# Fitting a nanobody to a DUF5678 protein

The target is a DUF5678 domain-containing protein from unclassified Candidatus Altiarchaeales, possibly just one domain of it.

Target sequence: MESYLNIHEGALKDFREDVKYFIDHKDELTEKYPNNWVGIYHHRVVGVNKDLNTLIGDLAKHGISPGKAVVEYLSTKETIMIL

The site includes a helical face bearing Leu12, Phe15, Arg16, Val19 and Ile23, a strand bearing Glu72, and the tail around Met81 and Leu83. The binder is a nanobody (VHH) with three binding loops, CDR1 to CDR3.

Starting nanobody: QVQLVESGGGPVEAGGSLRLSCAASGRTSEYYLIAWFRQAPGKEREFLSVLTRGGPGASIADSVKGRFTMSRDPAKITVYLQMNGLKPEDTAVYYCAADKVTGSDDDDDDDDLIDWGQGTQVTVSS

Computed backbone of the complex, before any changes:
């Protein structure tokens, strides 16, 4: 049985914390930037753009690896997640 | 509740490649991190990679960086682990997992709510 600590170490822990930040601020961000992509890194909004590719490029220009940031869409419609 | 089914494992020669699939099913407004782990015989389960929904990138464990990549189907119902340059040391059962994330104002979340797939065997021969 894996311990709780092993599952939440390293990169998984970092992503979990930034997803928590997104959840906590989602309504506020959606009101401010409706139908935009948002980038979150270390509990901060680090980019917003209507075009995903442009957002990814902007993150890279500011030294944020695309694989390290949480990138989410701020939909004004209720979204049911199908994974 | 999310159900996960891994596929794509099997025997492969050293230096070869495999693409594992994780088909996720279930309908929820909750947020999940989809991750890959592996477990070699006699060893503890090892984290490999994690991907959030909506994003193009993944965080990859140092042990497999440069050889493994993680991606998502555009329809976002299947997650892949592309494994290149396979070595005998990569022999293991590979699992995908769904790690539920909730907001800070939620009730006491239990991290025991990680959903695991059944696993798919990868065997790398020299």
């Amino acid at each position: 049985m894996e311990s709780y600590l092993n599952i939440h170490e390293g990169a998984l822990k970092d992503f979990r914390e930034d997803v928590k930040y997104f959840i906590d601020h989602k309504d506020e961000l959606t009101e401010k930037y409706p139908n935009n992509w948002v980038g979150i890194y270390h509990h901060r909004v680090v980019g917003v753009n209507k075009d995903l590719n442009t957002l990814i490029g902007d993150l890279a220009k500011h030294g944020i690896s695309p694989g390290k940031a949480v990138v989410e869409y701020l939909s004004t419609k209720e979204t049911i997640m199908i994974l | 509740q999310v159900q996960l089914v891994e596929s794509g494992g099997g025997p492969v020669e050293a230096g070869g490649s495999l693409r594992l699939s994780c088909a996720a099913s279930g309908r929820t407004s909750e947020y999940y991190l989809i991750a890959w782990f592996r477990q070699a015989p006699g060893k503890e389960r090892e984290f490999l990679s994690v991907l959030t929904r909506g994003g193009p990138g993944a965080s990859i464990a140092d042990s497999v960086k440069g050889r493994f990549t993680m991606s998502r189907d555009p329809a976002k119902i299947t997650v892949y682990l592309q494994m290149n340059g396979l070595k005998p040391e990569d022999t293991a059962v590979y699992y995908c997992a769904a790690d539920k994330v909730t907001g800070s104002d939620d009730d006491d979340d239990d991290d025991d709510l990680i959903d695991w797939g059944q696993g798919t065997q990868v065997t790398v021969s020299s």

Numbering is sequential along each chain, with no antibody scheme. All structures and outcomes are computed predictions, and nothing is measured in a lab. Each mutant is made from, and compared with, the best design so far, called the incumbent.

## The binding loops, from the target's helix to its tail

Problem 1. In the binder's CDR1, Leu33 touches target Leu12, Phe15 and Arg16. What does Leu33→Ile do?

Solution. The mutant ranks about the same, so Leu33 stays. Isoleucine keeps target Phe15 and Arg16 and trades Leu12 for Leu5 and Val19, apparently an even exchange.

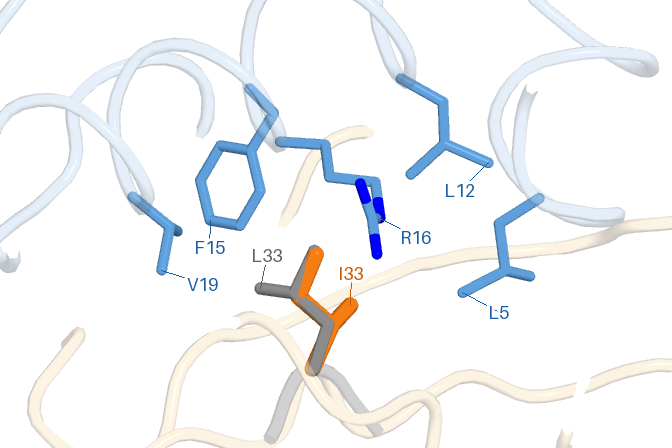
Leu33→Ile beside target Leu12, Phe15, Arg16 and Val19, with the old side chain gray, the new one orange and target residues blue. In every panel, a dashed line is a polar contact in that particular model; some don't hold up in repeat predictions, and the text doesn't count them.

Problem 2. Thr28 in CDR1 shares a backbone-to-backbone hydrogen bond with target Met81. How does Thr28→Ile fare?

Solution. It underperforms in silico. The binder has no reliable placement, so contacts cannot explain the loss, though extra bulk might disturb the backbone pairing.

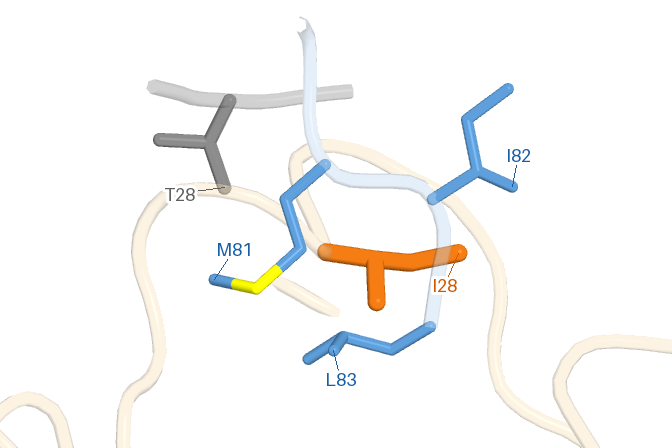
Thr28→Ile overlaid on the incumbent's pose, with target Met81, Ile82 and Leu83.

Problem 3. Thr52 in CDR2 rests against target Phe15. What follows from Thr52→Tyr?

Solution. Predicted affinity is lower, and the arrangement of the complex is uncertain. There may be too little room for a ring.

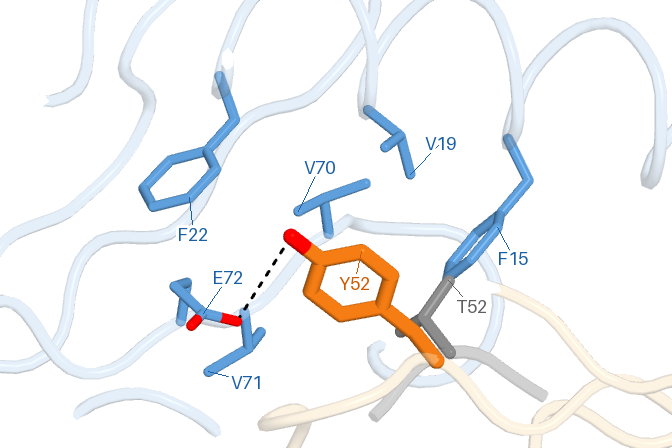
Thr52→Tyr with target Phe15, Val19, Phe22 and Glu72.

Problem 4. Binder Leu33 still meets target Leu12, Phe15 and Arg16. What about Leu33→Phe?

Solution. This mutant ranks worse. No dependable binding mode emerges, perhaps because the rigid ring fits the helix less well than leucine.

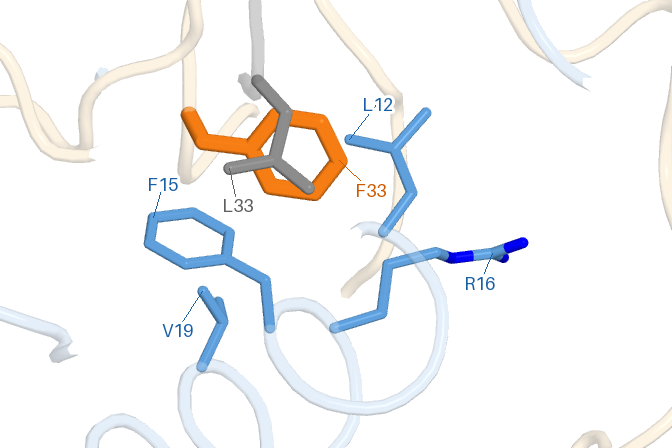
Leu33→Phe with target Leu12, Phe15, Arg16 and Val19.

Problem 5. Facing those same three target residues, how does Leu33→Asp perform?

Solution. It is predicted to be very harmful, and the binder cannot be placed with confidence. Although target Arg16 is positive, burying a carboxylate among nonpolar groups probably costs too much.

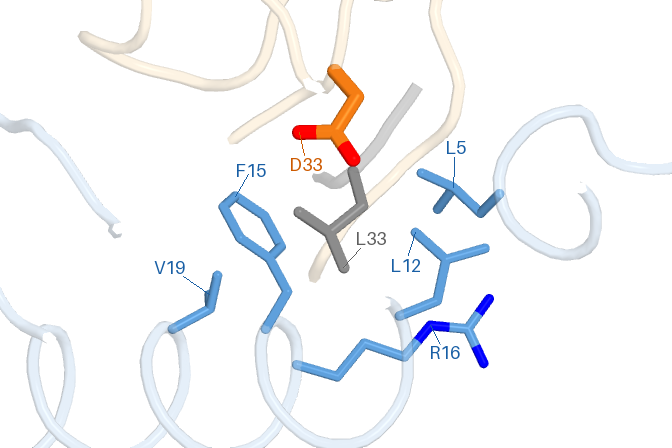
Leu33→Asp with target Leu12, Phe15, Arg16 and Val19.

Problem 6. Asp111 in CDR3 forms a salt bridge with target Arg16. What is the effect of Asp111→Phe?

Solution. The replacement is predicted to impair binding. Its new contacts are unclear, but phenylalanine cannot pair with a charge as aspartate does, which may account for the drop.

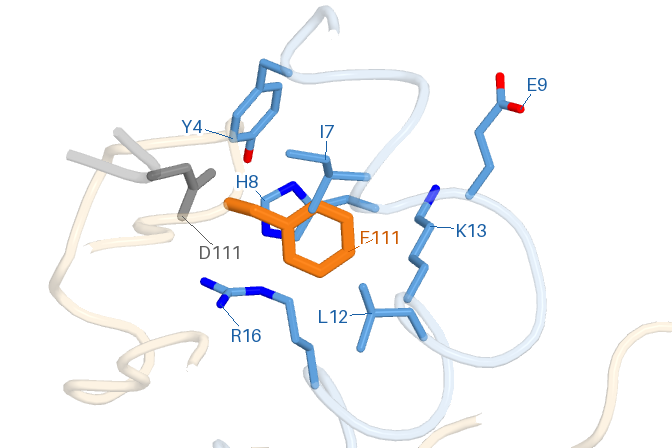
Asp111→Phe overlaid on the incumbent's pose, with target Tyr4, Ile7, Leu12 and Arg16.

Problem 7. Glu30 in CDR1 only grazes target Met81. Where does Glu30→Gly rank?

Solution. It is about level with the incumbent and is not carried forward. Glycine brushes target Ile82, and a few contacts elsewhere rearrange. The glutamate seems to contribute little.

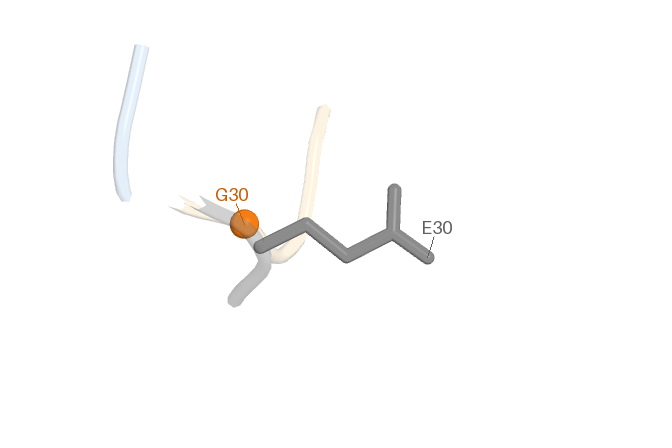
Glu30→Gly, with no target residue near enough to draw.

## CDR2 and neighbouring CDR1

Problem 8. Ser59 in CDR2 lightly contacts target Ala11, Gly67 and Lys68. What does Ser59→Leu do?

Solution. The mutant outperforms the starting design in silico and becomes the incumbent. Leucine settles against target Ala11, Phe15 and Gly67, probably filling nonpolar space that serine leaves open. Elsewhere, binder Tyr31 switches its hydrogen bond from target Lys26 to Glu72.

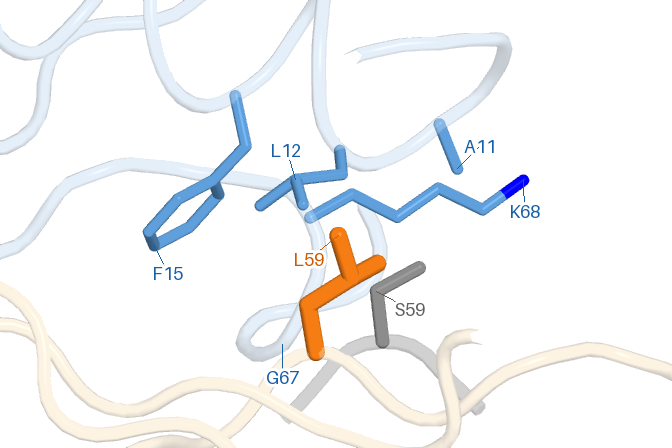
Ser59→Leu with target Ala11, Phe15, Gly67 and Lys68.

Problem 9. Binder Leu33 now touches target Phe15 and Val19. How does Leu33→Ile fare in this incumbent?

Solution. Predicted affinity is much lower. Isoleucine keeps both contacts and adds target Arg16, but binder Tyr31 loses target Val19 and Glu72. Branching nearer the backbone may displace CDR1 in this setting, even though the same replacement is predicted to be harmless in the starting design.

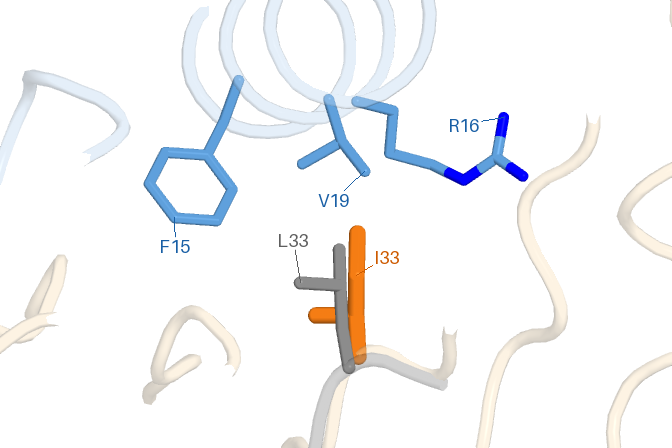
Leu33→Ile with target Phe15, Arg16 and Val19.

Problem 10. Arg53 in CDR2 lies against target Met81 and near the like charge of target Lys26. What happens with Arg53→Val?

Solution. It ranks worse. Valine finds no consistent partner, and binder Tyr31 again loses target Val19 and Glu72. Arginine's reach seems to outweigh any repulsion.

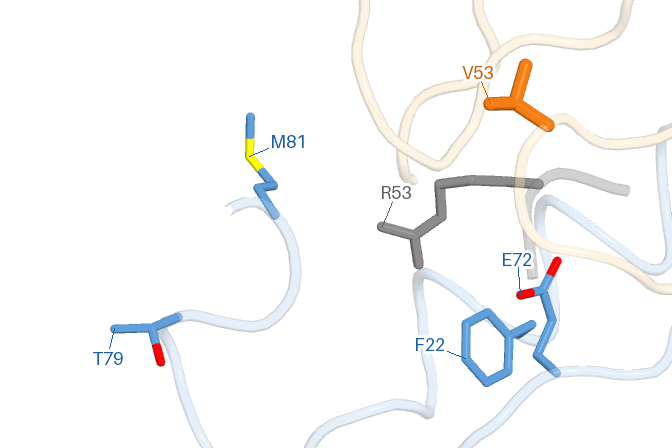
Arg53→Val with target Phe22, Glu72, Thr79 and Met81.

## CDR3 along the helix

Problem 11. Asp99 in CDR3 touches target His8 and Arg16, with a hydrogen bond to the first and a salt bridge to the second. What does Asp99→Phe do?

Solution. The replacement is predicted to be harmful. The ring makes no lasting target contact, so losing the polar interactions is the likely cause.

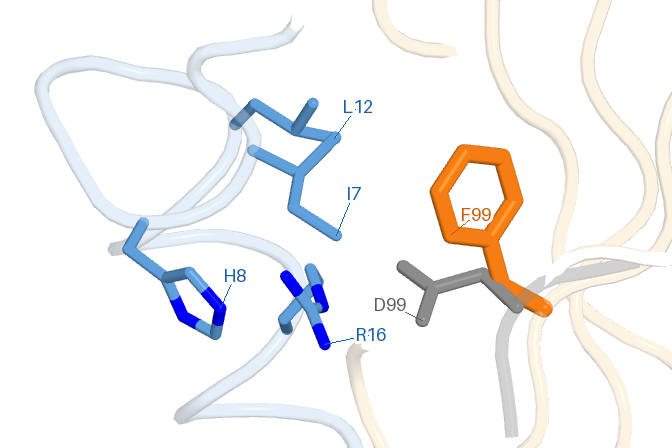
Asp99→Phe with target Ile7, His8, Leu12 and Arg16.

Problem 12. Val101 in CDR3 sits against target Val19, Lys20 and Ile23. How does Val101→Lys perform?

Solution. It underperforms badly in silico, leaving the binder's position in doubt. A positive charge probably suits neither the nonpolar patch nor nearby target Lys20.

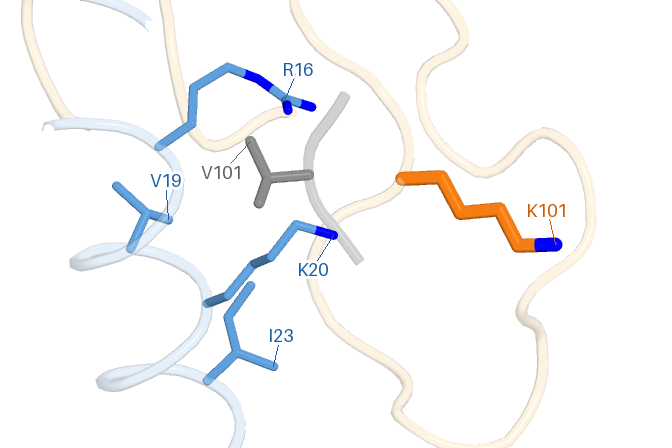
Val101→Lys overlaid on the incumbent's pose, with target Arg16, Val19, Lys20 and Ile23.

## From Pro66 to Glu72 on the target

Problem 13. Gly57 in CDR2 has no consistent contact with the target. What follows from Gly57→Ile?

Solution. Predicted affinity is higher, and Ile57 joins Leu59 in the incumbent. Isoleucine reaches target Ile56 and Pro66. The binder also shifts, bringing its Thr52 into a hydrogen bond with target Glu72 and its Pro56 against target Trp37. Both nonpolar burial and repositioning may contribute.

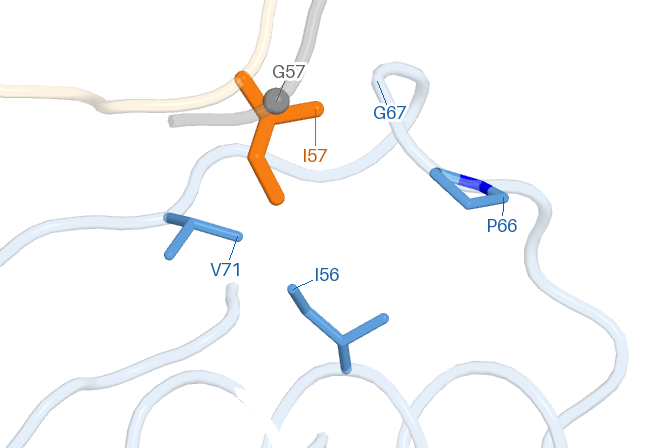
Gly57→Ile with target Ile56, Pro66, Gly67 and Val71.

Problem 14. Binder Leu59 contacts target Ala11, Phe15, Gly67 and Lys68. What about Leu59→Asp?

Solution. This mutant ranks far worse. The binder moves, and aspartate forms a salt bridge with target Lys68 while giving up Ala11 and Phe15. The ion pair appears to be a poor substitute for hydrophobic contact.

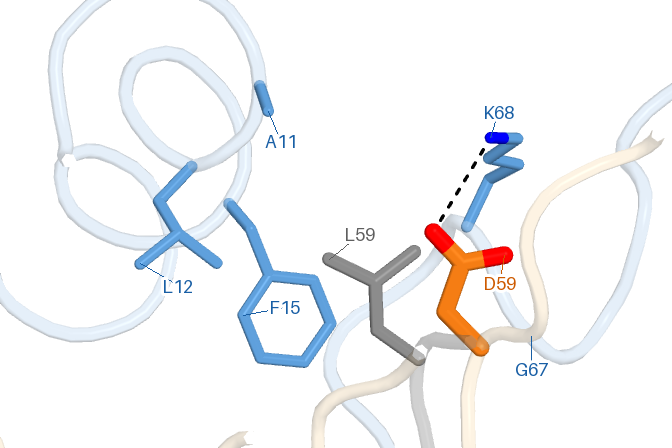
Leu59→Asp with target Ala11, Phe15, Gly67 and Lys68.

Problem 15. Tyr32 in CDR1 touches target Val19 and Ile23. What is the effect of Tyr32→Phe?

Solution. Predicted affinity is essentially unchanged, and Tyr32 stays. Phenylalanine keeps both contacts and adds target Phe22 and Glu72. The hydroxyl seems dispensable, and extra contacts need not bring a gain.

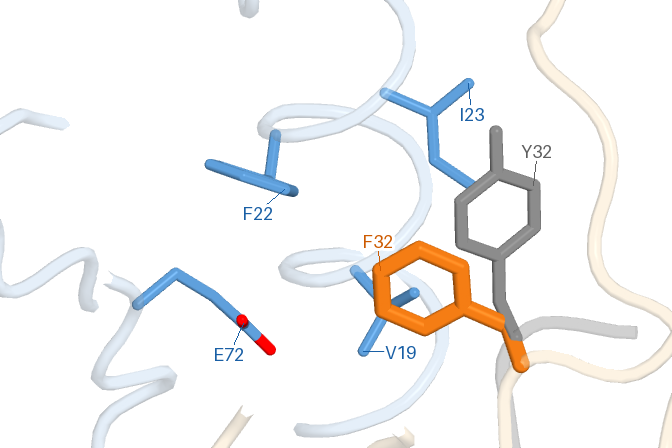
Tyr32→Phe with target Val19, Phe22, Ile23 and Glu72.

Problem 16. Binder Thr52 touches target Phe15 and hydrogen-bonds to target Glu72. How does Thr52→Ser fare?

Solution. It is predicted to improve binding and enters the incumbent. Serine keeps both interactions, so its own contacts do not explain the gain. Removing the methyl may permit the accompanying shift, which brings binder Tyr31, Leu33 and Arg53 against target Leu83, Val19 and Met81, respectively.

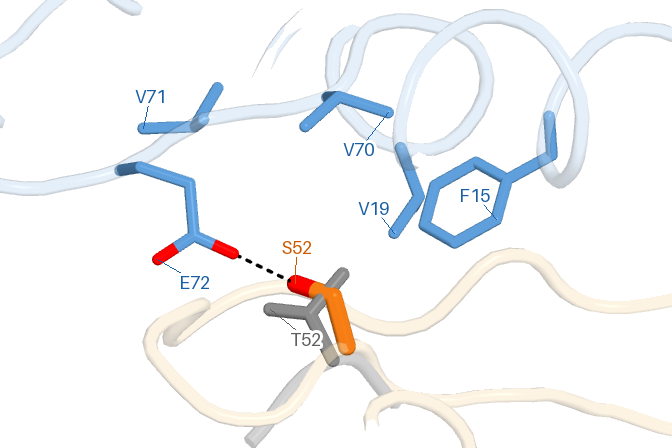
Thr52→Ser with target Phe15, Val19, Val71 and Glu72.

Problem 17. Gly55 in CDR2 hydrogen-bonds through its backbone to target Glu72. What does Gly55→Val do?

Solution. Predicted affinity is far lower. Valine reaches target Leu52 and Val71, but binder positions 54 and 55 both lose their backbone bonds to Glu72. Those bonds may depend on a loop shape that glycine adopts more easily.

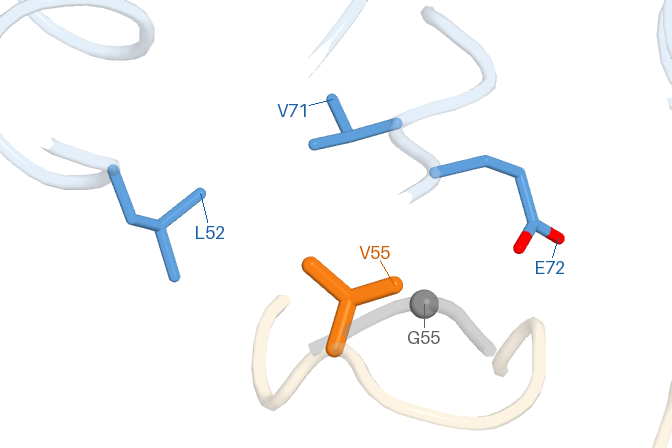
Gly55→Val with target Leu52, Val71 and Glu72.

## Around target Arg16

Problem 18. Binder Leu33 now lies against target Phe15, Arg16 and Val19. How does Leu33→Phe perform here?

Solution. It is predicted to impair binding severely. Only the Arg16 contact survives, suggesting that the ring cannot settle where leucine does.

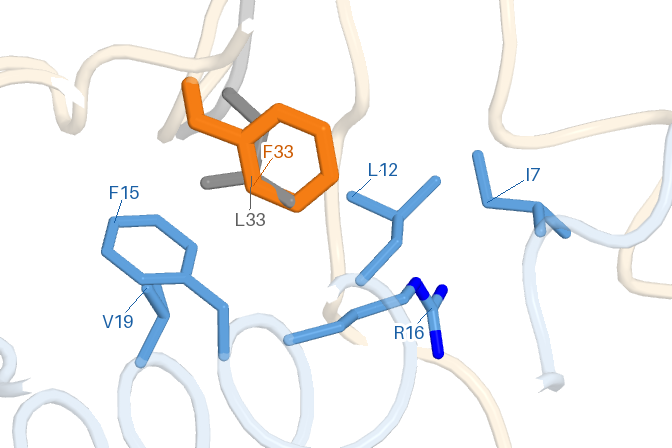
Leu33→Phe with target Leu12, Phe15, Arg16 and Val19.

Problem 19. Binder Asp99 rests against target Arg16 and forms a salt bridge with it. What happens with Asp99→Ile?

Solution. The mutant ranks far worse. Isoleucine only skims target Ile7 and Arg16, and the binder shifts, rearranging its CDR1 contacts. As with phenylalanine here, the missing charge is the likely reason.

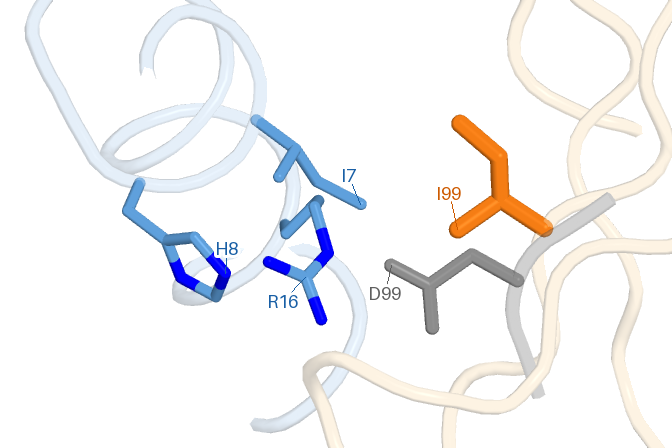
Asp99→Ile with target Ile7, His8 and Arg16.

## The whole interface

The best design is the mutant from Problem 16, carrying Thr52→Ser, Gly57→Ile and Ser59→Leu, all in CDR2. It ranks far better than the starting nanobody, and its interface is predicted with confidence.

Final sequence: QVQLVESGGGPVEAGGSLRLSCAASGRTSEYYLIAWFRQAPGKEREFLSVLSRGGPIALIADSVKGRFTMSRDPAKITVYLQMNGLKPEDTAVYYCAADKVTGSDDDDDDDDLIDWGQGTQVTVSS

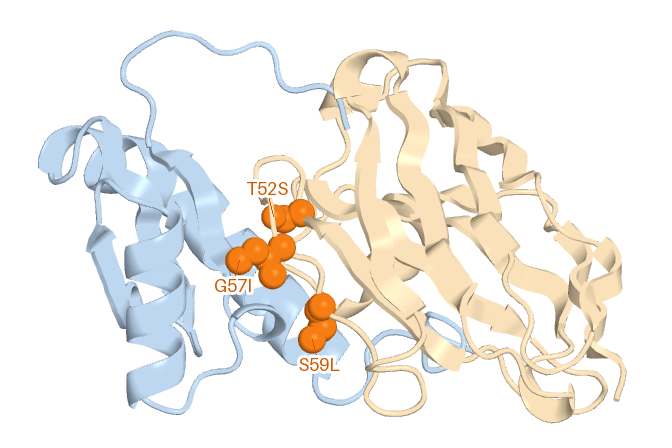
The final complex, with the target pale blue, the binder pale orange and the side chains that differ from the start as orange spheres.

The predictions favor aliphatic side chains on this target's nonpolar patches. Binder Leu33 and Leu59 share target Phe15, binder Ile57 covers target Ile56 and Pro66, and binder Val101 meets target Val19 and Ile23.

They also favor polar partners for two target charges. Arg16 pairs with binder Asp99, while Glu72 takes hydrogen bonds from the binder's small Ser52 and the backbone of Gly54 and Gly55. Binder Thr28, Arg53 and Asp111 each outrank the one alternative tried, whereas position 30 tolerates glycine and position 32 phenylalanine.

On the binder, the predictions argue against rings at 33 and 52, isoleucine at 33 once Leu59 is present, aspartate at 33 or 59, and lysine at 101. They also disfavor hydrophobic replacements for Gly55 or Asp99, where the polar bonds appear to matter more than added bulk.